# A nanobody interface with an Rrf2 family protein

The starting design was a 114-residue nanobody (VHH) that lay against its target, an Rrf2 family protein from Oscillospiraceae, with all three complementarity-determining regions (CDRs) engaged. Every complex described here was modeled, and every binding outcome is a prediction drawn from those models, not a measurement. Residues are numbered sequentially along each chain, without an antibody numbering scheme.

Target sequence: MFITRETDYALRILRALSDGKRRHLAQVCEQQLVPSSFAYKIIRKLERAGYLEVARGTGGGCTLTADLRTWTLFDLLDAMGEDFRVNACIDPAFECPWRNRYGACPTNSRLCEIQRTINAELQRHTIYQLLFDDSSDAR

Starting nanobody: QVQLVESGGGLVQVGGSLRLSCVVSGSTFGPLRVGWYRQAPGKRREMVADISGAGLTSYAGSVKGRFTISRDNAKKTSYLQMNNVKPEDTGVYYCRLGVLYGYWGQGTQVTVSS

Modelled complex:
Amino acid sequence: MFITRETDYALRILRALSDGKRRHLAQVCEQQLVPSSFAYKIIRKLERAGYLEVARGTGGGCTLTADLRTWTLFDLLDAMGEDFRVNACIDPAFECPWRNRYGACPTNSRLCEIQRTINAELQRHTIYQLLFDDSSDAR
Amino acid sequence: QVQLVESGGGLVQVGGSLRLSCVVSGSTFGPLRVGWYRQAPGKRREMVADISGAGLTSYAGSVKGRFTISRDNAKKTSYLQMNNVKPEDTGVYYCRLGVLYGYWGQGTQVTVSS
């Protein structure tokens, strides 16, 4: 499953910070039921990708810097290091024994098309929609 | 339809400078890591520099101190400033958007002449 527990916890942290207020990580983790053993790793990934800033010291905490209304599930999965590739061979840097021996590979071409569709779908869903979806599925 | 378009390549003399640009369209930009890679004839594509969404930079040892990566999130653009270029810097330069699954540009040729 390429949406892992770490990504679920990241969403909870982003939800807690979504009002723009600075909050201590320990308080966020307690309120959002995020195990402390995961918290620092998740915060590092989110900070590197520009989702939040961490202020150290007694007056410190985490503050949201992400644009949740335009940043997408694709962006979050990439920041968390989730592997959503349908096959390793879609990476141009991957050495494929078949392509090395026989040249063009119709399977690779089809898998690349499938991956583009998956990527496009992941890019249609903003993080804000995931956290606060006002859309109805009652259709 | 994510598109990455590199520009700024060309002929440059040893010791000279060149600035490459990569313009991204059809995707978000700010949260995504941008990398510059290069490929010399007969060699594998290798990382040259990258910059995270928060602006943290990393460089290959062969270019550290000579190249500078930067980004302008408002323009969805990354730059690679190449100073004091060497013949070994000759190759096709590619930009990459994302970490595990990467969108790639078509590349821009840089040729360092003596």

CDR1 rested on the target helix carrying Phe74, Asp75 and Asp78, and on nearby Tyr51, Thr70 and Trp71. CDR2 gathered around target Arg48, largely through hydrogen bonds to its backbone. CDR3 reached from target Asp78 across the loop containing Gly81, Phe84 and Arg85 to Asn119 on another helix. In the framework, Arg44 formed a salt bridge with target Glu95, and Trp104 lay against target Pro92.

All mutations were in the nanobody. Each variant was built on and compared with the current lead, which was initially the starting design.

## Contacts across the three CDRs

The first variant combined Ser52Arg and Gly53Ser in CDR2, where Ser52 and the main chain of Gly53 both hydrogen-bonded to the backbone of target Arg48. It ranked far lower, and no reliable binding mode emerged. Backbone contacts require a close approach, which larger side chains may have obstructed, and the new arginine may also have been repelled by the target's.

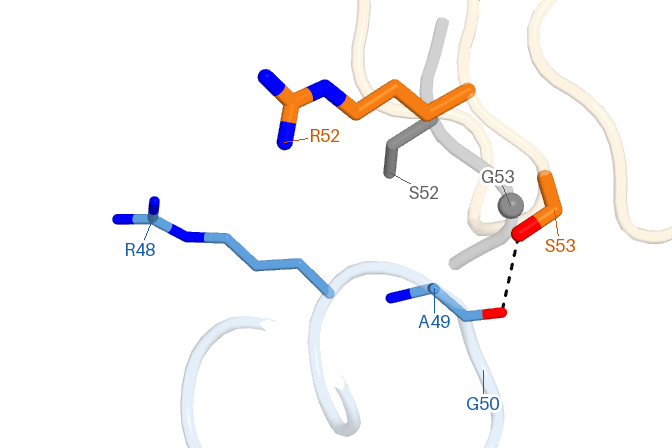
Ser52Arg and Gly53Ser beside target Arg48, Ala49 and Gly50, with old side chains in gray, new ones in orange and target residues in blue. Each close-up shows one of several predicted models, with close polar atoms joined by dashes; the discussion ignores those that don't recur across predictions.

In CDR3, Gly98Trp was paired with Tyr103Leu. Gly98 only grazed target Asp78, whereas Tyr103 lay against target Phe74 and Asn119 and hydrogen-bonded to the latter. The pair was computed to be strongly unfavorable, leaving the nanobody's placement uncertain. Tryptophan may have crowded the loop, and leucine offers neither an aromatic face nor a hydroxyl.

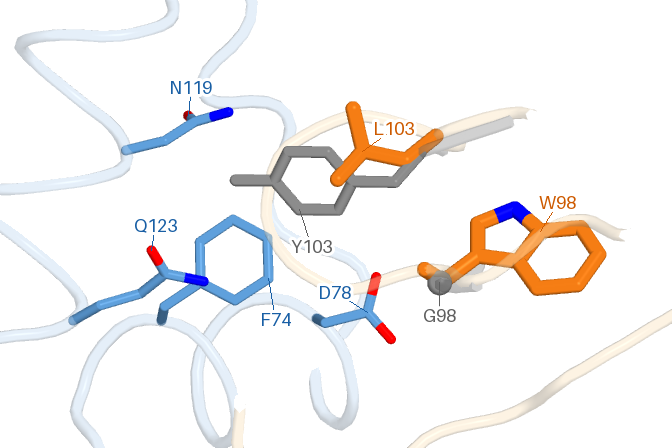
Gly98Trp and Tyr103Leu overlaid on the earlier pose, with target Phe74, Asp78, Asn119 and Gln123.

Pro31Ile replaced a CDR1 residue nestled against target Tyr51, Trp71 and Asp75. This variant came out far behind in the prediction and could not be positioned with confidence. Because isoleucine is also nonpolar, the likely loss was proline's compact ring, which stacks well on aromatic side chains and restrains the loop's backbone.

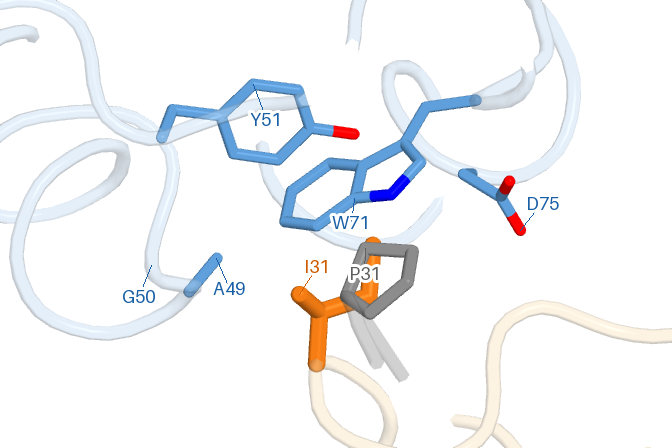
Pro31Ile among target Tyr51, Trp71 and Asp75.

Gly98Arg and Leu100His changed the glycine at the edge of target Asp78 and the leucine resting on target Gly81. The variant ranked much lower, without a dependable pose. Although arginine could in principle complement this acidic surface, position 98 may have lacked room for it; a contribution from the histidine could not be excluded.

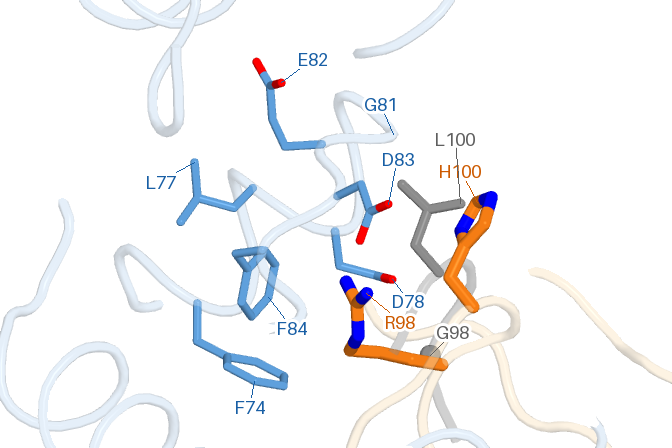
Gly98Arg and Leu100His near target Asp78, Gly81, Glu82 and Asp83.

Ser52Ile, Tyr101Ile and Tyr103Arg together altered the serine bonded to target Arg48, the tyrosine lying on target Phe84 and Arg85, and the tyrosine at target Phe74 and Asn119. The combination was computed to be highly unfavorable, and its binding mode remained unresolved. Added bulk in CDR2 and the removal of aromatic packing from CDR3 were both plausible causes.

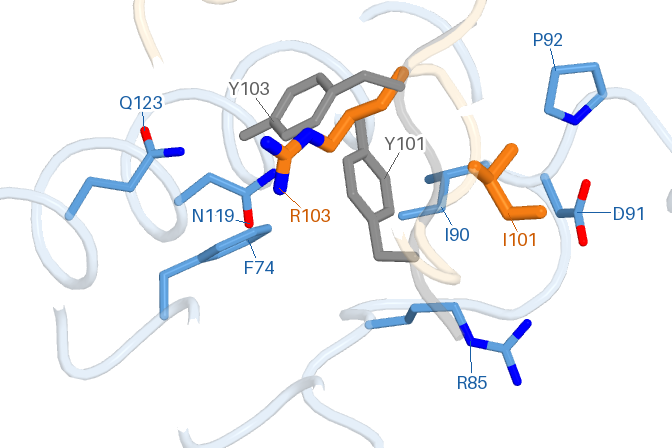
Tyr101Ile and Tyr103Arg overlaid on the earlier pose, with target Phe74, Arg85, Ile90 and Asn119.

Gly53Asp, at the backbone contact with target Arg48, was accompanied by Tyr103Phe, which kept the ring that met target Phe74 and Asn119 but removed its hydroxyl. The prediction placed this variant far behind, with no trustworthy complex. Either the hydroxyl mattered or position 53 needed glycine's small size and flexibility, and possibly both.

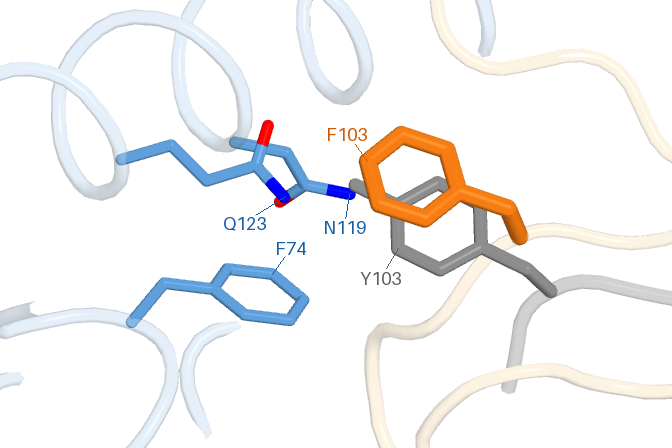
Tyr103Phe beside target Phe74, Asn119 and Gln123.

## CDR3 along the target loop from Gly81 to Arg85

Leu100Gln exchanged the leucine on target Gly81 for a polar residue of similar size. It ranked higher and became the current lead. Gln100 contacted the target from Gly81 through Phe84, and its backbone formed hydrogen bonds with target Asp78 and Arg85. An uncharged amide probably suited this loop, with its acidic side chains and polar backbone, better than a hydrocarbon did.

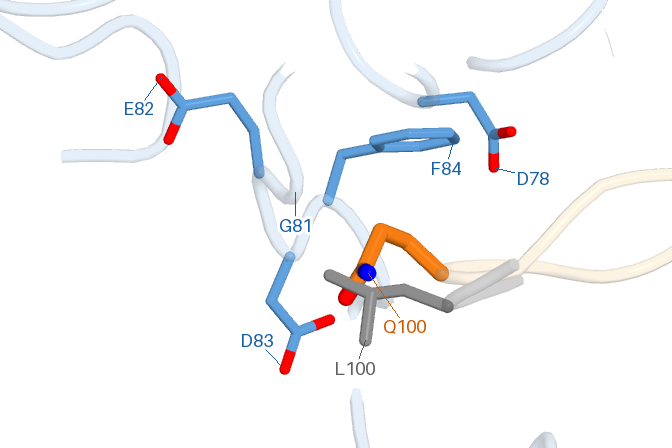
Leu100Gln against target Asp78 and the loop from Gly81 to Phe84.

Ser52Ala and Tyr101Val were then introduced together. Ser52 had bonded to the backbone of target Arg48, and in the current lead Tyr101 touched target Phe84, Arg85, Ile90, Gln115 and Asn119. The pair came out ahead in the prediction and was carried forward. Ala52 packed against target Arg48, while Val101 retained target Phe84, Arg85 and Gln115. Gln100 lost its bond to target Asp78 and its contact with Gly81 and Phe84. Smaller side chains may have eased the fit, but the reduced contacts did not explain the gain, and neither mutation could be credited alone.

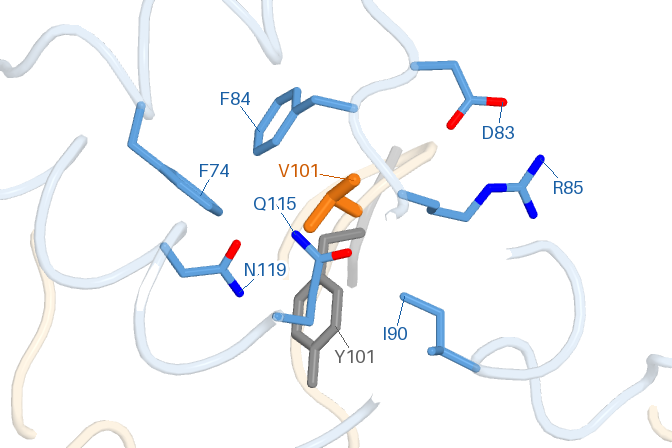
Tyr101Val among target Phe84, Arg85, Ile90, Gln115 and Asn119.

The next variant carried Asp50Ser, Val99Ala and Tyr103Pro. Asp50 had no persistent target contact, Val99 bonded through its backbone to target Asp78, and Tyr103 lay on target Phe74 while hydrogen-bonding to Asn119 and Gln123. The set was computed to be unfavorable. Ser50 remained uninvolved and Ala99 kept the backbone bond, but Pro103 made no lasting contact. Elsewhere, Thr28 gained contact with target Trp71, Gln100 left target Glu82, and the nanobody's Arg33 no longer sat close to the like-charged target Arg48. Loss of the tyrosine's interactions was the likeliest cost.

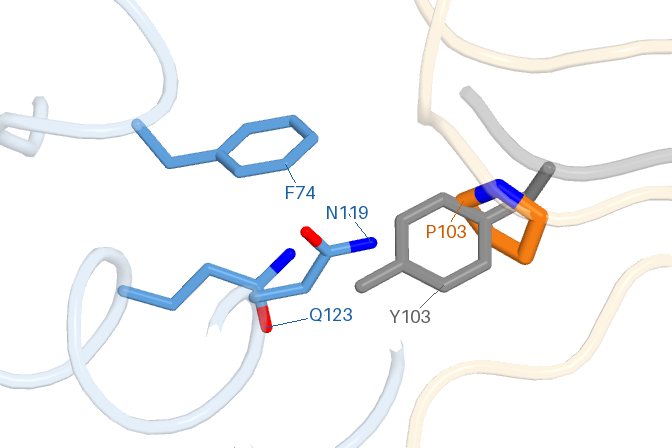
Tyr103Pro opposite target Phe74, Asn119 and Gln123.

Leu32Lys, Gln100Arg and Val101Asp placed charges where leucine had touched target Phe74, Asp75 and Asp78, glutamine had touched target Glu82 and Asp83, and valine had touched target Phe84, Arg85 and Gln115. The variant ranked far lower and had no convincing pose. Although each new charge had a potential partner, the cost of stripping water from charged groups beside the target's phenylalanines may have outweighed any attraction.

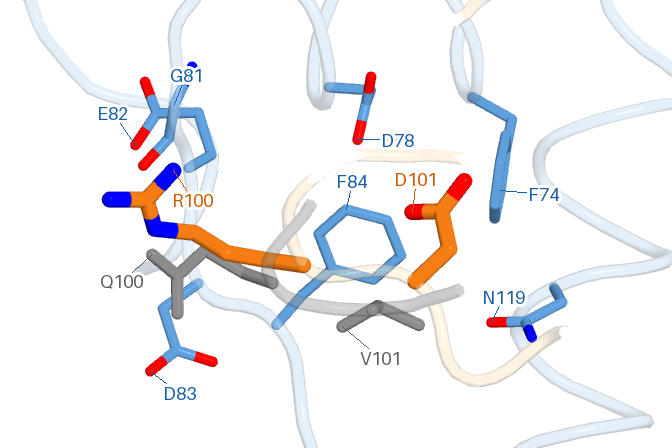
Gln100Arg and Val101Asp overlaid on the earlier pose, with target Asp78, Glu82, Asp83 and Phe84.

## CDR1 near target Asp75 and Gln123

Thr28Asn changed a residue that both touched and hydrogen-bonded to target Asp75. Its ranking was essentially unchanged, and the current lead kept threonine. Asn28 preserved these interactions and added a bond to the backbone of target Thr70, suggesting that either neutral hydrogen-bond donor could serve here.

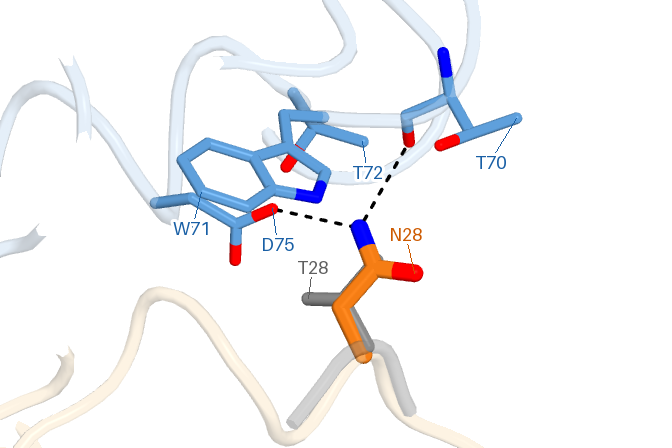
Thr28Asn beside target Thr70, Trp71 and Asp75.

Thr28Asp altered the same contact with target Asp75, this time alongside Ala52Leu and Leu56His, both at residues resting on target Arg48. The combination came out far behind in the prediction. Leu52 and His56 still touched that arginine, and the nanobody's Arg33 was no longer near it. Asp28, however, lost the hydrogen bond and placed a negative charge beside target Asp75. Repulsion was a likely cause, perhaps compounded by bulk at position 52.

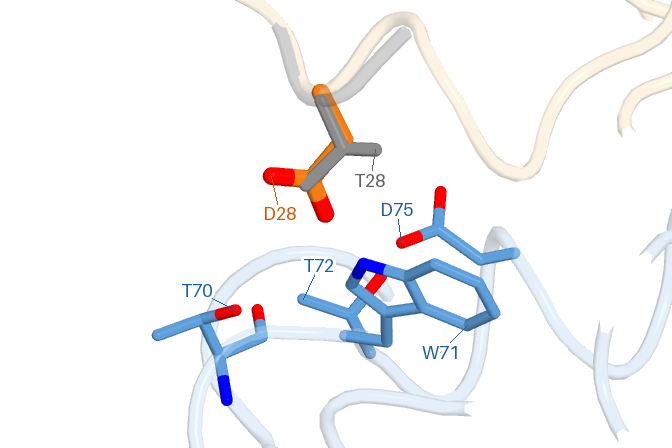
Thr28Asp near target Thr70, Trp71 and Asp75.

Ser27Asn lengthened a side chain that only brushed target Gln123. It was computed to be unfavorable. Asn27 did form a hydrogen bond with that glutamine, so the contacts did not account for the decline, and an added bond was evidently no guarantee of a better prediction.

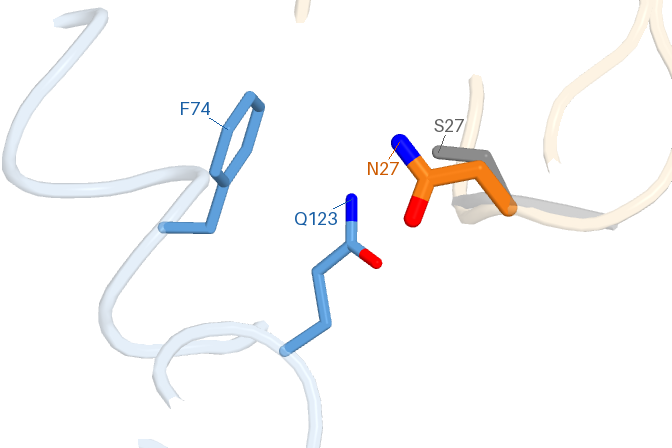
Ser27Asn with target Phe74 and Gln123.

## The surfaces around target Arg48, Trp71 and Asp78

Gly30Ser, Ala54Asn and Val99Gln spanned all three CDRs. Gly30 had scarcely reached target Ala49, Ala54 had packed against target Arg48 and shared a backbone hydrogen bond with it, and Val99 had bonded through its backbone to target Asp78. The variant ranked higher and became the current lead. Ser30 now rested on target Trp71. Asn54 kept the earlier interactions while also touching target Glu47 and bonding to its backbone, although Leu56 left target Arg48. Gln99 kept its own backbone bond, packed against target Asp78 and added a bond to that residue's backbone. Neutral polar side chains seemed to extend the existing contacts, but their individual contributions were not separated.

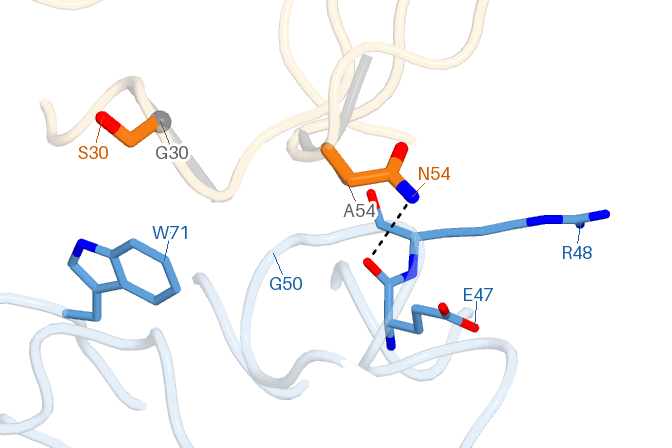
Gly30Ser and Ala54Asn with target Glu47, Arg48, Gly50 and Trp71.

Ser27Tyr, Gly98Glu and Val101Ser changed the residues at the margins of target Gln123 and Asp78, together with the valine on target Phe84, Arg85 and Gln115. The prediction was strongly unfavorable, and no credible arrangement was found. Glutamate may have crowded position 98 and repelled target Asp78, while serine would have supplied little nonpolar surface for target Phe84.

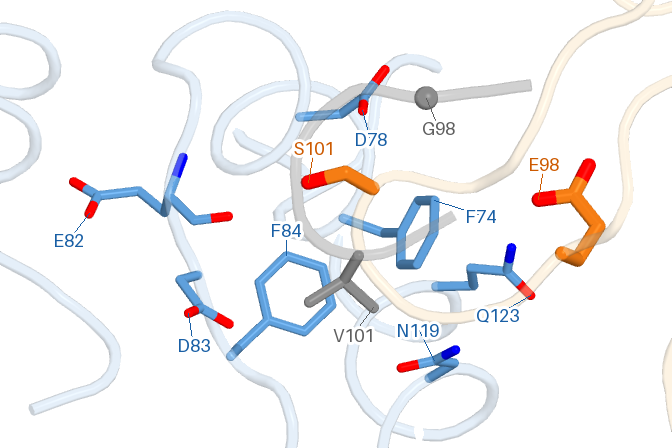
Gly98Glu and Val101Ser near target Phe74, Asp78, Asp83 and Phe84.

Pro31Tyr, Gly53Tyr and Asn54Asp replaced the proline against target Tyr51, Trp71 and Asp75, the glycine bonded to target Arg48, and the asparagine at target Glu47 and Arg48. This variant ranked far lower. Tyr31 gained a bond to target Asp75 but lost target Tyr51. Tyr53 lay along target residues 48 to 50, bonding to the backbone of Gly50 instead of Arg48, and Asp54 made no stable contact. Ser30 and Ala52 also lost their packing, and Tyr103 its bond to target Asn119. The large rings probably displaced the loops, and target Glu47 may have repelled the aspartate.

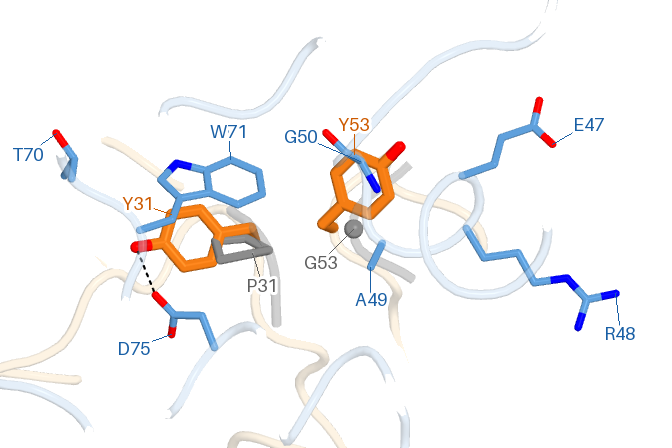
Pro31Tyr and Gly53Tyr among target Arg48, Gly50, Trp71 and Asp75.

## What the target wants from a binder

The best design overall carried Gly30Ser, Ser52Ala, Ala54Asn, Val99Gln, Leu100Gln and Tyr101Val. It ranked far higher than the starting design, and its interface was predicted with confidence.

Final nanobody: QVQLVESGGGLVQVGGSLRLSCVVSGSTFSPLRVGWYRQAPGKRREMVADIAGNGLTSYAGSVKGRFTISRDNAKKTSYLQMNNVKPEDTGVYYCRLGQQVGYWGQGTQVTVSS

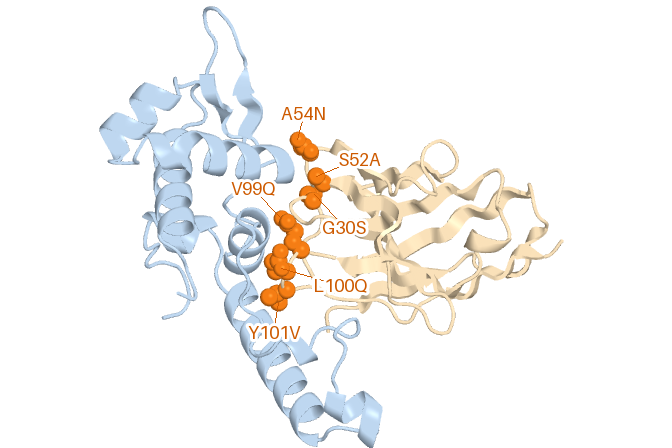
The final complex, with the target in pale blue, the nanobody in pale orange and the side chains that differ from the start as orange spheres.

In CDR1, the predictions favored Pro31 against target Tyr51 and Trp71, Leu32 against target Phe74, and a neutral hydrogen-bond donor at position 28 for target Asp75, with serines at 27 and 30. In CDR2, they favored small residues, Ala52 and Gly53, close to target Arg48, followed by Asn54 reaching the backbone of target Glu47. In CDR3, they favored Gly98, uncharged amides at 99 and 100 along target Asp78, Glu82 and Asp83, a compact nonpolar Val101 on target Phe84, and Tyr103 linking target Phe74, Asn119 and Gln123. The framework contacts of Arg44 and Trp104 persisted but were never varied.

The predictions argued against bulk at positions 52, 53 and 98, replacement of Pro31 or Tyr103, and acidic residues facing target Glu47, Asp75 or Asp78. Most of these preferences were inferred from combined mutations, and only those at 27, 28, 31 and 100 had support from single changes. Overall, the modeled target favored closely fitting, uncharged side chains that left its backbone within reach of hydrogen bonds.